Target, an XRE-family helix-turn-helix transcriptional regulator from Microbacterium: MNADAITGQKVRDIMRERRISQEALASVLASTQKSVSRKLSGDRSWMLDELLAVAAFFEVAVTDLLPGAGYEPVPAGRGRVGATTDQKVRGSSPFGRTLC

Starting design, a 64-residue minibinder: SVEEEIKRMVEEKGLPKRRSEIALENLILLFNILYEQIGDPEETLEILKESFERFVRIARKASQ

Predicted structure:
Amino acid sequence: MNADAITGQKVRDIMRERRISQEALASVLASTQKSVSRKLSGDRSWMLDELLAVAAFFEVAVTDLLPGAGYEPVPAGRGRVGATTDQKVRGSSPFGRTLC
Amino acid sequence: SVEEEIKRMVEEKGLPKRRSEIALENLILLFNILYEQIGDPEETLEILKESFERFVRIARKASQ
Repeated sequence: MNADAITGQKVRDIMRERRISQEALASVLASTQKSVSRKLSGDRSWMLDELLAVAAFFEVAVTDLLPGAGYEPVPAGRGRVGATTDQKVRGSSPFGRTLC
Repeated sequence: SVEEEIKRMVEEKGLPKRRSEIALENLILLFNILYEQIGDPEETLEILKESFERFVRIARKASQ
């Protein structure tokens, strides 16, 4: 099961709990039911902006929608969740320091 | 700080208070995840800014 399908299942589980239709979710994403159906099955990628929208709608942490620690690959950098292979180790940046 | 920069980014858009709070928390979480992979705080913030701006456009369209 690919990462987009895992995210889709997590979103489906919340939709079931809250009685939210795919048509309602399409409205949340300003999209179509067909596109939503494909994202929920993992046939279309979840983008970061879409995850922000879903998380805001359900009022959940965006991490609740992402694959868990036992799954690879990690969320995509450039607006993709499950398709990144862009794994780069750069210099460190200590949290708590002011960065302009 | 990175957190303060994200806060400014969210505040610039004038979203309802509840939406701003959720977005801020989630953007901080995403920063930590993406930074682990990217390793550059400026690049990570740029990606988040682009994604957040698209999220705002989605939210505005959905409210019509």

The site is a mostly helical patch of the target, where nonpolar L48, L52, A53, A56 and V62 lie alongside acidic D49 and E59. The binder presents its second and third helices to it. Structures and outcomes alike come from computation, and no affinity is measured. Each trial applies swaps to the incumbent, the best design so far, and is compared with it.

Trial 1 is R19T/L24A/S51A. Binder R19 grazes target A56 and F57, L24 has no steady contact, and S51 brushes target L48, D49 and L52. The set is predicted to improve binding and becomes the incumbent. The pose shifts, and A51 packs on target L48, while T19 and A24 have no steady contact. A methyl plausibly suits the leucine better than a hydroxyl does, but no swap can take the credit alone.

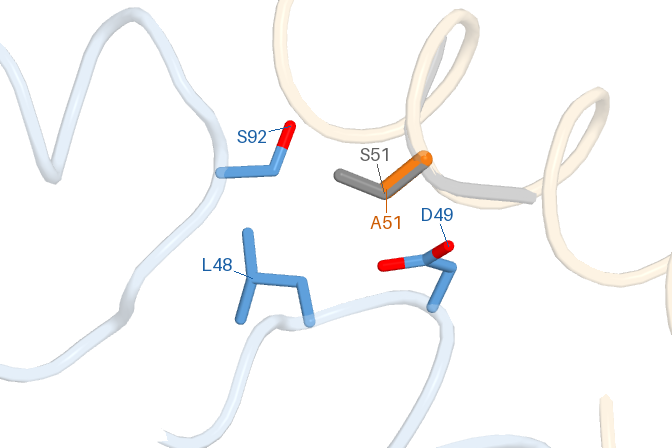
S51A near target L48, D49 and S92, with the old binder laid onto the new pose, the old side chain gray, the new one orange and target residues blue. In every panel, a dashed line is a polar contact in that particular model; a bond that most other predictions lack is treated as absent in the text.

Trial 2, R57E, reverses a charge on helix 3 at a position with no steady target contact. The swap is predicted to be harmless but brings no gain, so the incumbent stays. E57 makes no steady contact either, which probably explains why its charge matters little.

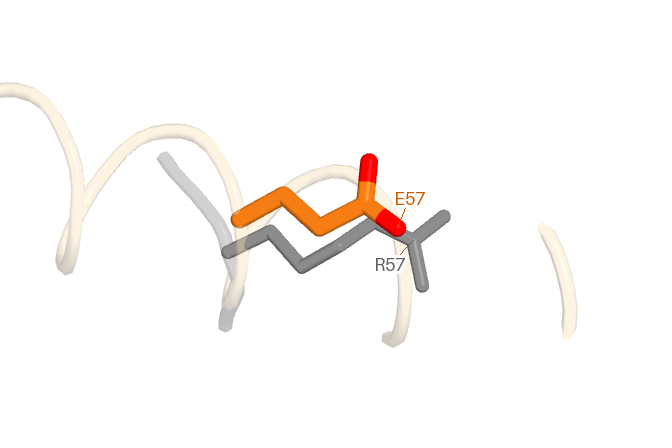
R57E, with no target residue near enough to draw.

Trial 3 combines E5R/I22L/Q37I. Binder E5 is off the interface, I22 packs on target A56 and E59, and Q37 skims target T98 and C100. This variant is predicted to bind worse and is dropped. In a shifted pose, L22 keeps the same partners, I37 grazes target K88 and L99, and R5 has no steady contact. The contacts offer no clear cause.

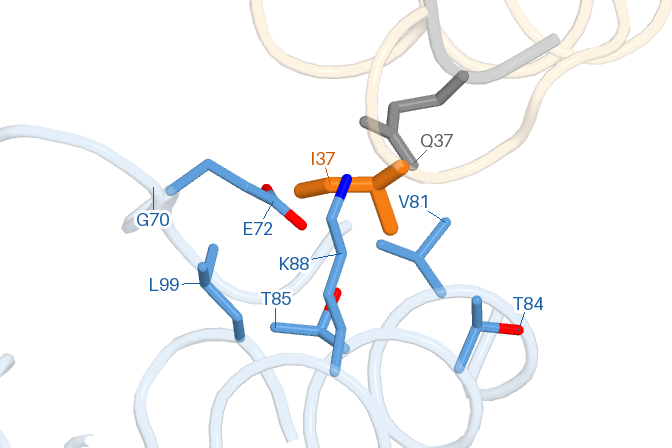
Q37I among target residues including T84, T85, K88 and L99.

In trial 4, L29Q/I47S/I58G, binder L29 starts out against target V62 and T63, I47 lightly meets target L48 and S92, and I58 rests on target L29 and D49. The calculation strongly disfavors the set. Q29 packs on and hydrogen-bonds to target T63, but S47 and G58 have no steady contact. As the pose moves, binder N26 loses its hydrogen bond to the target V60 backbone and binder K61 leaves target A30. Lost nonpolar packing, and a helix-weakening glycine, may outweigh the new bond.

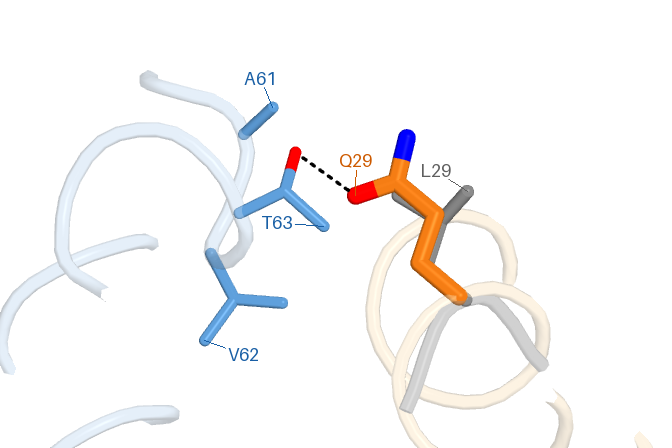
L29Q beside target A61, V62 and T63.

Trial 5 tests L34I/Q37L/I58N. Binder L34 just reaches target L48, Q37 skims target T98 and C100, and I58 packs on target L29 and D49. Predicted binding is about the same, and the incumbent is retained. The pose shifts, with I34 still grazing L48 and L37 making no steady contact. N58 packs on target A30, which binder K61 releases, and hydrogen-bonds to target D49. Position 58 apparently tolerates a polar side chain that still engages the target.

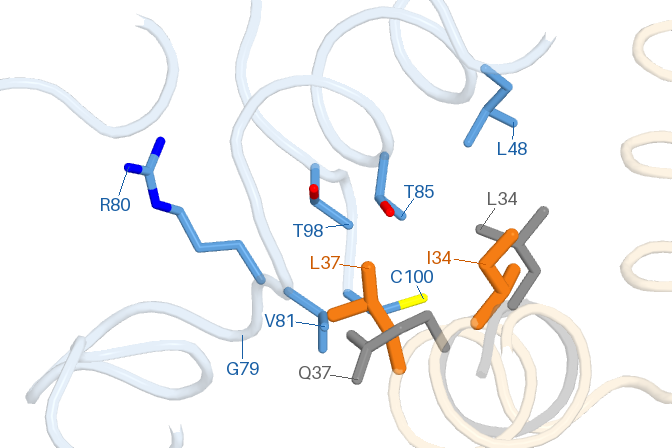
Q37L and L34I with nearby target residues including L48, T98 and C100.

Trial 6 makes N26V/Q37T/I38V. Binder N26 hydrogen-bonds to the backbone of target V60 and V62 and packs on target A61 and V62. Q37 has only its slight contact with target T98 and C100, and I38 has no steady partner. The swaps are expected to reduce affinity sharply, and no reliable complex is modelled. N26V is the likeliest cause, since a valine side chain cannot form hydrogen bonds, although three new beta-branched residues could also strain helix 2.

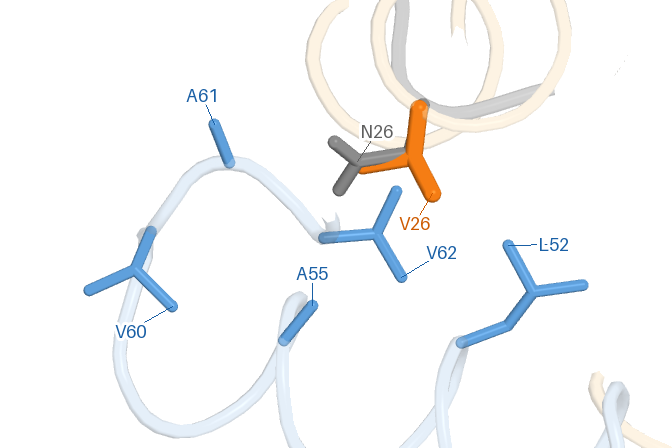
N26V laid onto the incumbent's pose, near target V60, A61 and V62.

Trial 7 is K49R, at a helix 3 lysine with no steady target partner. The calculation registers no real difference, and the swap is not kept. Although the pose shifts, R49 finds no partner either, so a neutral result is reasonable for this charge-preserving exchange.

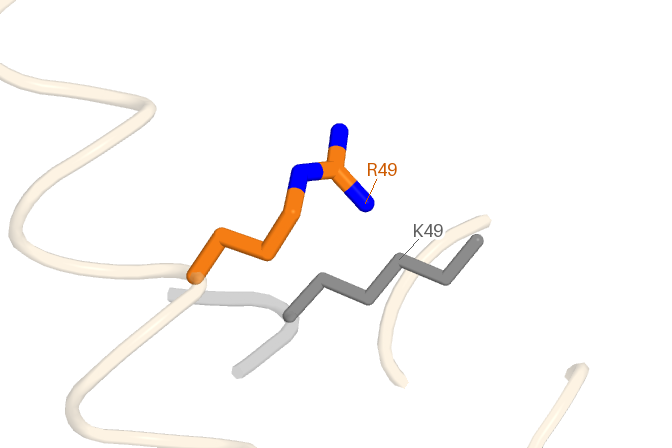
K49R, with no target residue within drawing range.

Trial 8 introduces L30K/E43K/F55Y. Binder L30 packs on target L48, L52 and V62, E43 is off the interface, and F55 covers target D49, L52, A53 and A56. The combination is predicted to be very harmful, and the binder has no dependable placement. Lysine would bring a charge into a nonpolar cluster, and tyrosine would add a hydroxyl to a well-packed ring. Either could be responsible.

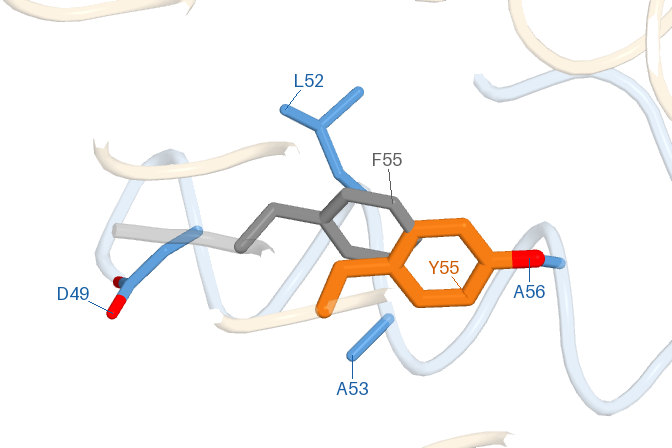
F55Y with target D49, L52, A53 and A56.

Trial 9, R18Y, replaces the binder arginine that packs against target E59 and forms a salt bridge with it. The variant is predicted to bind far worse, with no trustworthy pose. Tyrosine is long but uncharged, so this single swap suggests that the ion pair helps hold the binder in place.

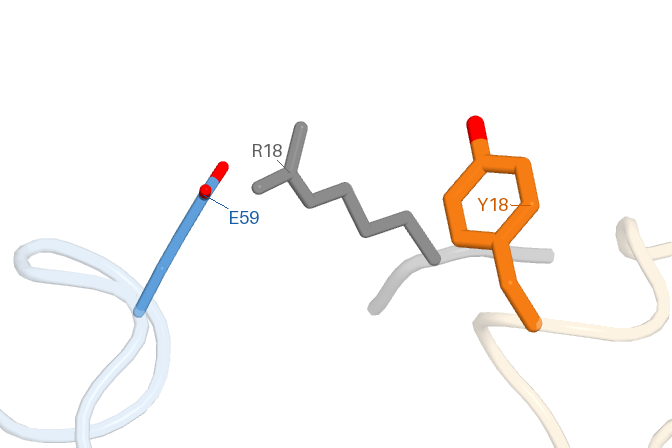
R18Y laid onto the incumbent's pose, next to target E59.

The swaps in trial 10 are L34I/A51K/F55V. Binder L34 brushes target L48, A51 packs on that same leucine, and F55 spans target D49, L52, A53 and A56. Together they are predicted to impair binding severely, and the complex cannot be modelled with confidence. L34I was tolerated in trial 5, so suspicion falls on the others. Lysine may crowd target L48, and valine offers much less packing surface than phenylalanine.

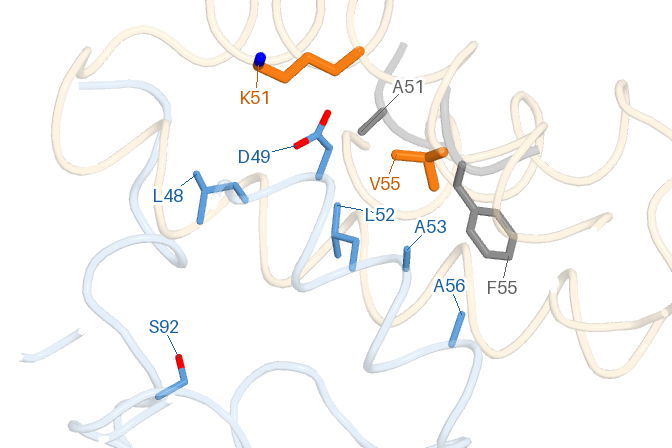
F55V and A51K near target L48, D49, L52, A53 and A56.

Trial 11 applies L34F/F55V/A62Q. Beforehand, binder L34 grazes target L48, F55 lies over target D49, L52, A53 and A56, and A62 packs on target V28. The set is heavily disfavored by the calculation. In the shifted pose, F34 packs on target L48, P73, V74 and P75, and Q62 hydrogen-bonds to the target S27 backbone. Binder I33, I38 and A51 also gain contacts, with target P73, P75 and D49 respectively. However, V55 no longer reaches target A56, and binder L29, I58 and K61 lose target V62, D49 and A30, in that order. The added contacts seem unable to make up for disturbed packing at the main patch.

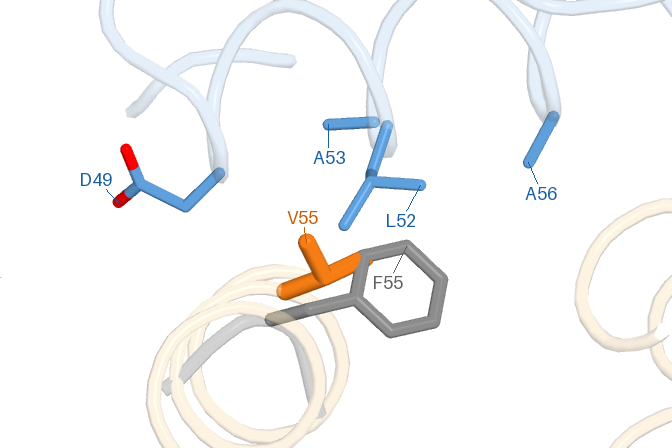
F55V beside target D49, L52, A53 and A56.

Trial 12 is F55L alone, exchanging the ring that covers target D49, L52, A53 and A56 for an aliphatic side chain. A large drop in affinity is expected. The pose shifts, and L55 holds only target L52 and A53. Hydrophobicity alone appears insufficient here. Neither leucine nor the valine of trial 11 reaches target A56, which points to the breadth of the phenyl ring.

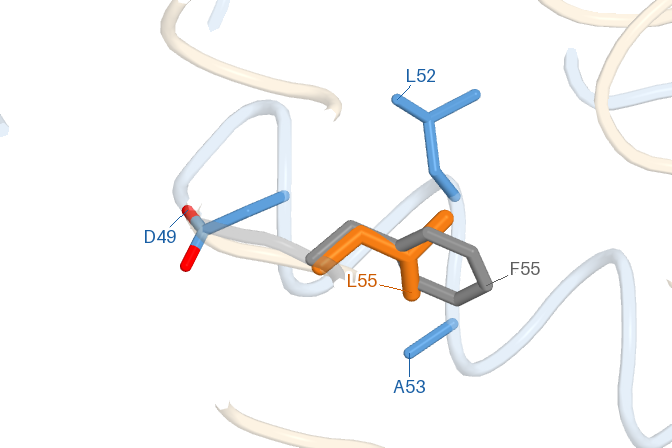
F55L near target D49, L52 and A53, with the old binder laid onto the new pose.

Trial 13, K7R/T19I/T44V, alters one position on each binder helix, none in steady contact with the target. The swaps are predicted to be harmless, with no advantage over the incumbent, which stays. The new side chains also remain off the interface, consistent with that result.

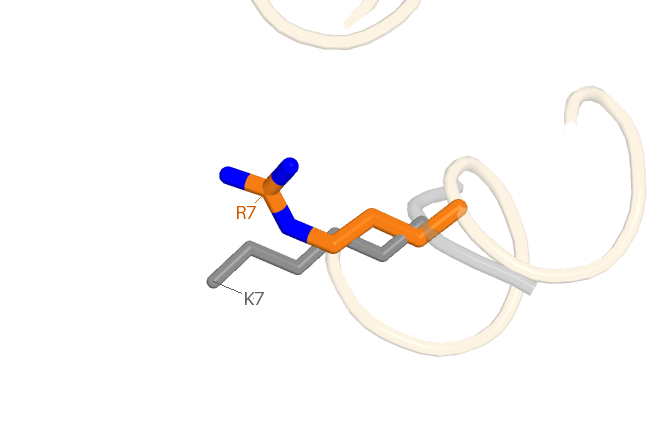
K7R, with no target residue close enough to appear.

Trial 14 makes L30A, at the binder leucine that sits against target L48, L52 and V62. This swap is predicted to impair binding greatly. A30 only grazes target L48, the pose moves, and binder L29 loses target V62. Alanine probably leaves the nonpolar cluster unfilled. With the lysine variant of trial 8, this suggests that position 30 needs both bulk and hydrophobicity.

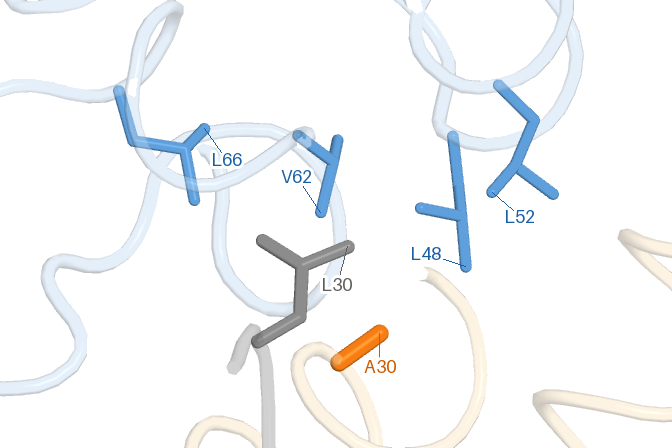
L30A with target L48, L52, V62 and L66.

Trial 15 combines R18L/L30F/Q37E. Binder R18 pairs with target E59, L30 packs on target L48, L52 and V62, and Q37 lightly touches target T98 and C100. The variant is predicted to bind much worse and yields no credible pose. As in trial 9, the charge at position 18 is gone, which could be explanation enough. Phenylalanine may also be too large at position 30, but its effect cannot be separated.

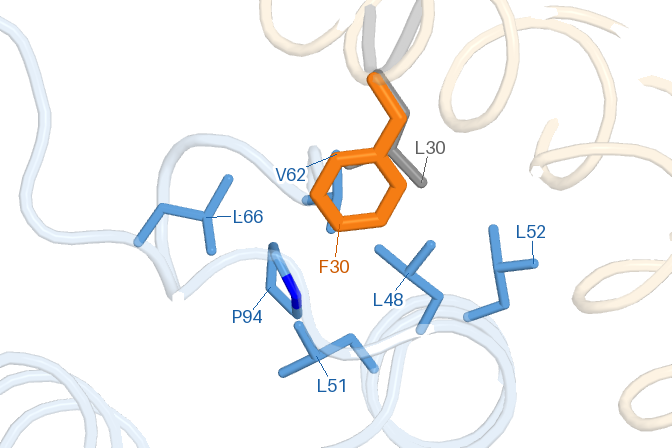
L30F laid onto the incumbent's pose, among target residues including L48, L52, V62 and L66.

Trial 16, I33L, changes a binder residue that brushes target T63 and L66. Affinity is expected to be essentially unchanged, and the swap is not adopted. L33 keeps the same light contacts, so this edge position seems to accept either isomer. Binder L29 loses target V62 here too, suggesting that this contact is dispensable and is not what made L30A costly.

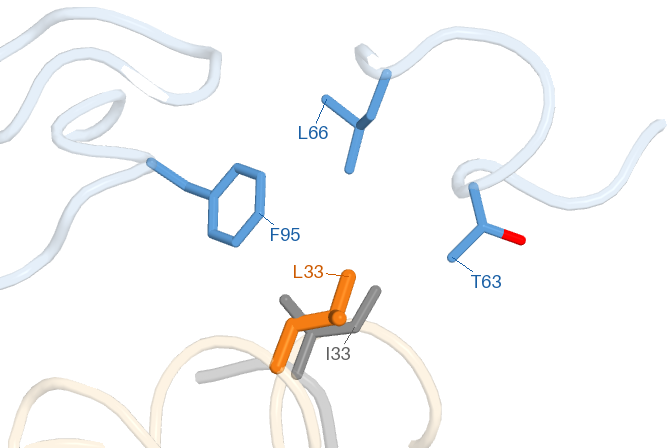
I33L near target T63, L66 and F95.

Trial 17 is N26V/R54A/I58V. Binder N26 hydrogen-bonds to the target V60 and V62 backbone, R54 forms a salt bridge with target D49, and I58 packs on target L29 and D49. The calculation disfavors the set by a wide margin and gives no reliable pose. Both N26V variants thus behave alike, supporting a role for the asparagine's hydrogen bonds. Neither isolates it, however, and this one also removes the salt bridge to D49.

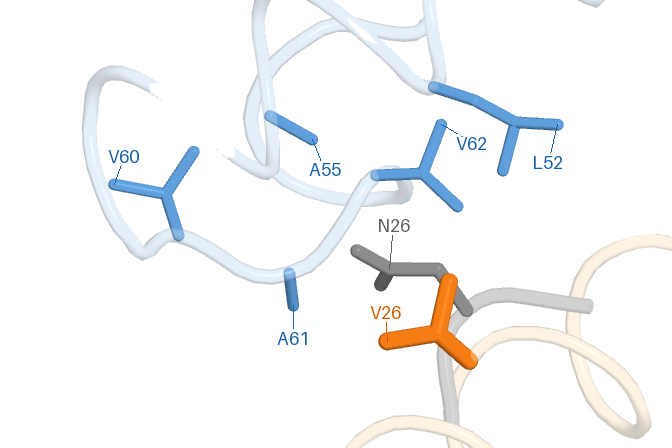
N26V laid onto the incumbent's pose, with target L52, A55, V60, A61 and V62.

Trial 18 makes A59V, at a helix 3 alanine with no steady target contact. The swap is expected to enhance affinity and is carried into the incumbent. V59 has no steady contact either, so the contacts do not explain the gain. An indirect effect on the binder's own packing is possible.

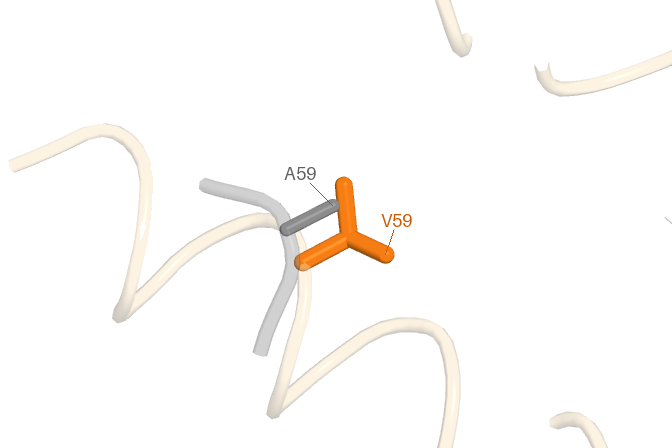
A59V, with no target residue near enough to show.

The best design overall carries R19T/L24A/S51A/A59V and is predicted to bind far better than the start, with a confidently modelled interface. Most of the original contacts persist. Binder A51 now packs on target L48, and binder I33 packs on target F95, in place of F31 and Y35.

Final design: SVEEEIKRMVEEKGLPKRTSEIAAENLILLFNILYEQIGDPEETLEILKEAFERFVRIVRKASQ

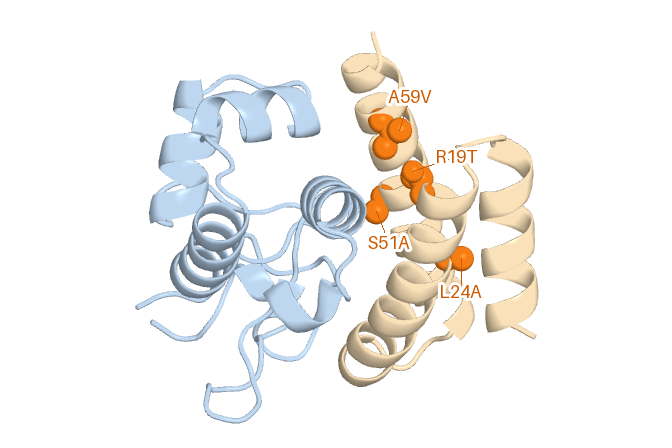
The whole final complex, with the target pale blue, the binder pale orange and side chains that differ from the start as orange spheres.

For this target, the predictions favor a fitted nonpolar core supported by specific polar contacts. Single swaps give the firmest evidence, at three binder positions. Position 30 needs a leucine-sized hydrophobe against target L48, L52 and V62, position 55 a phenyl ring reaching from target D49 to A56, and position 18 a positive charge for target E59. Grouped swaps also support an asparagine at 26 to hydrogen-bond to the target V60 and V62 backbone, and a small nonpolar residue at 51 against target L48. The salt bridge from binder R54 to target D49 is prudent to keep, though it is never tested alone, and valine is favored at binder position 59 for reasons that remain unclear. Binder positions 33, 49 and 57 tolerate the swaps tried. The changes to avoid are shrinking L30 or F55, putting charge into the nonpolar cluster, removing the charge of R18 or the amide of N26, and trading core packing for contacts at the edge.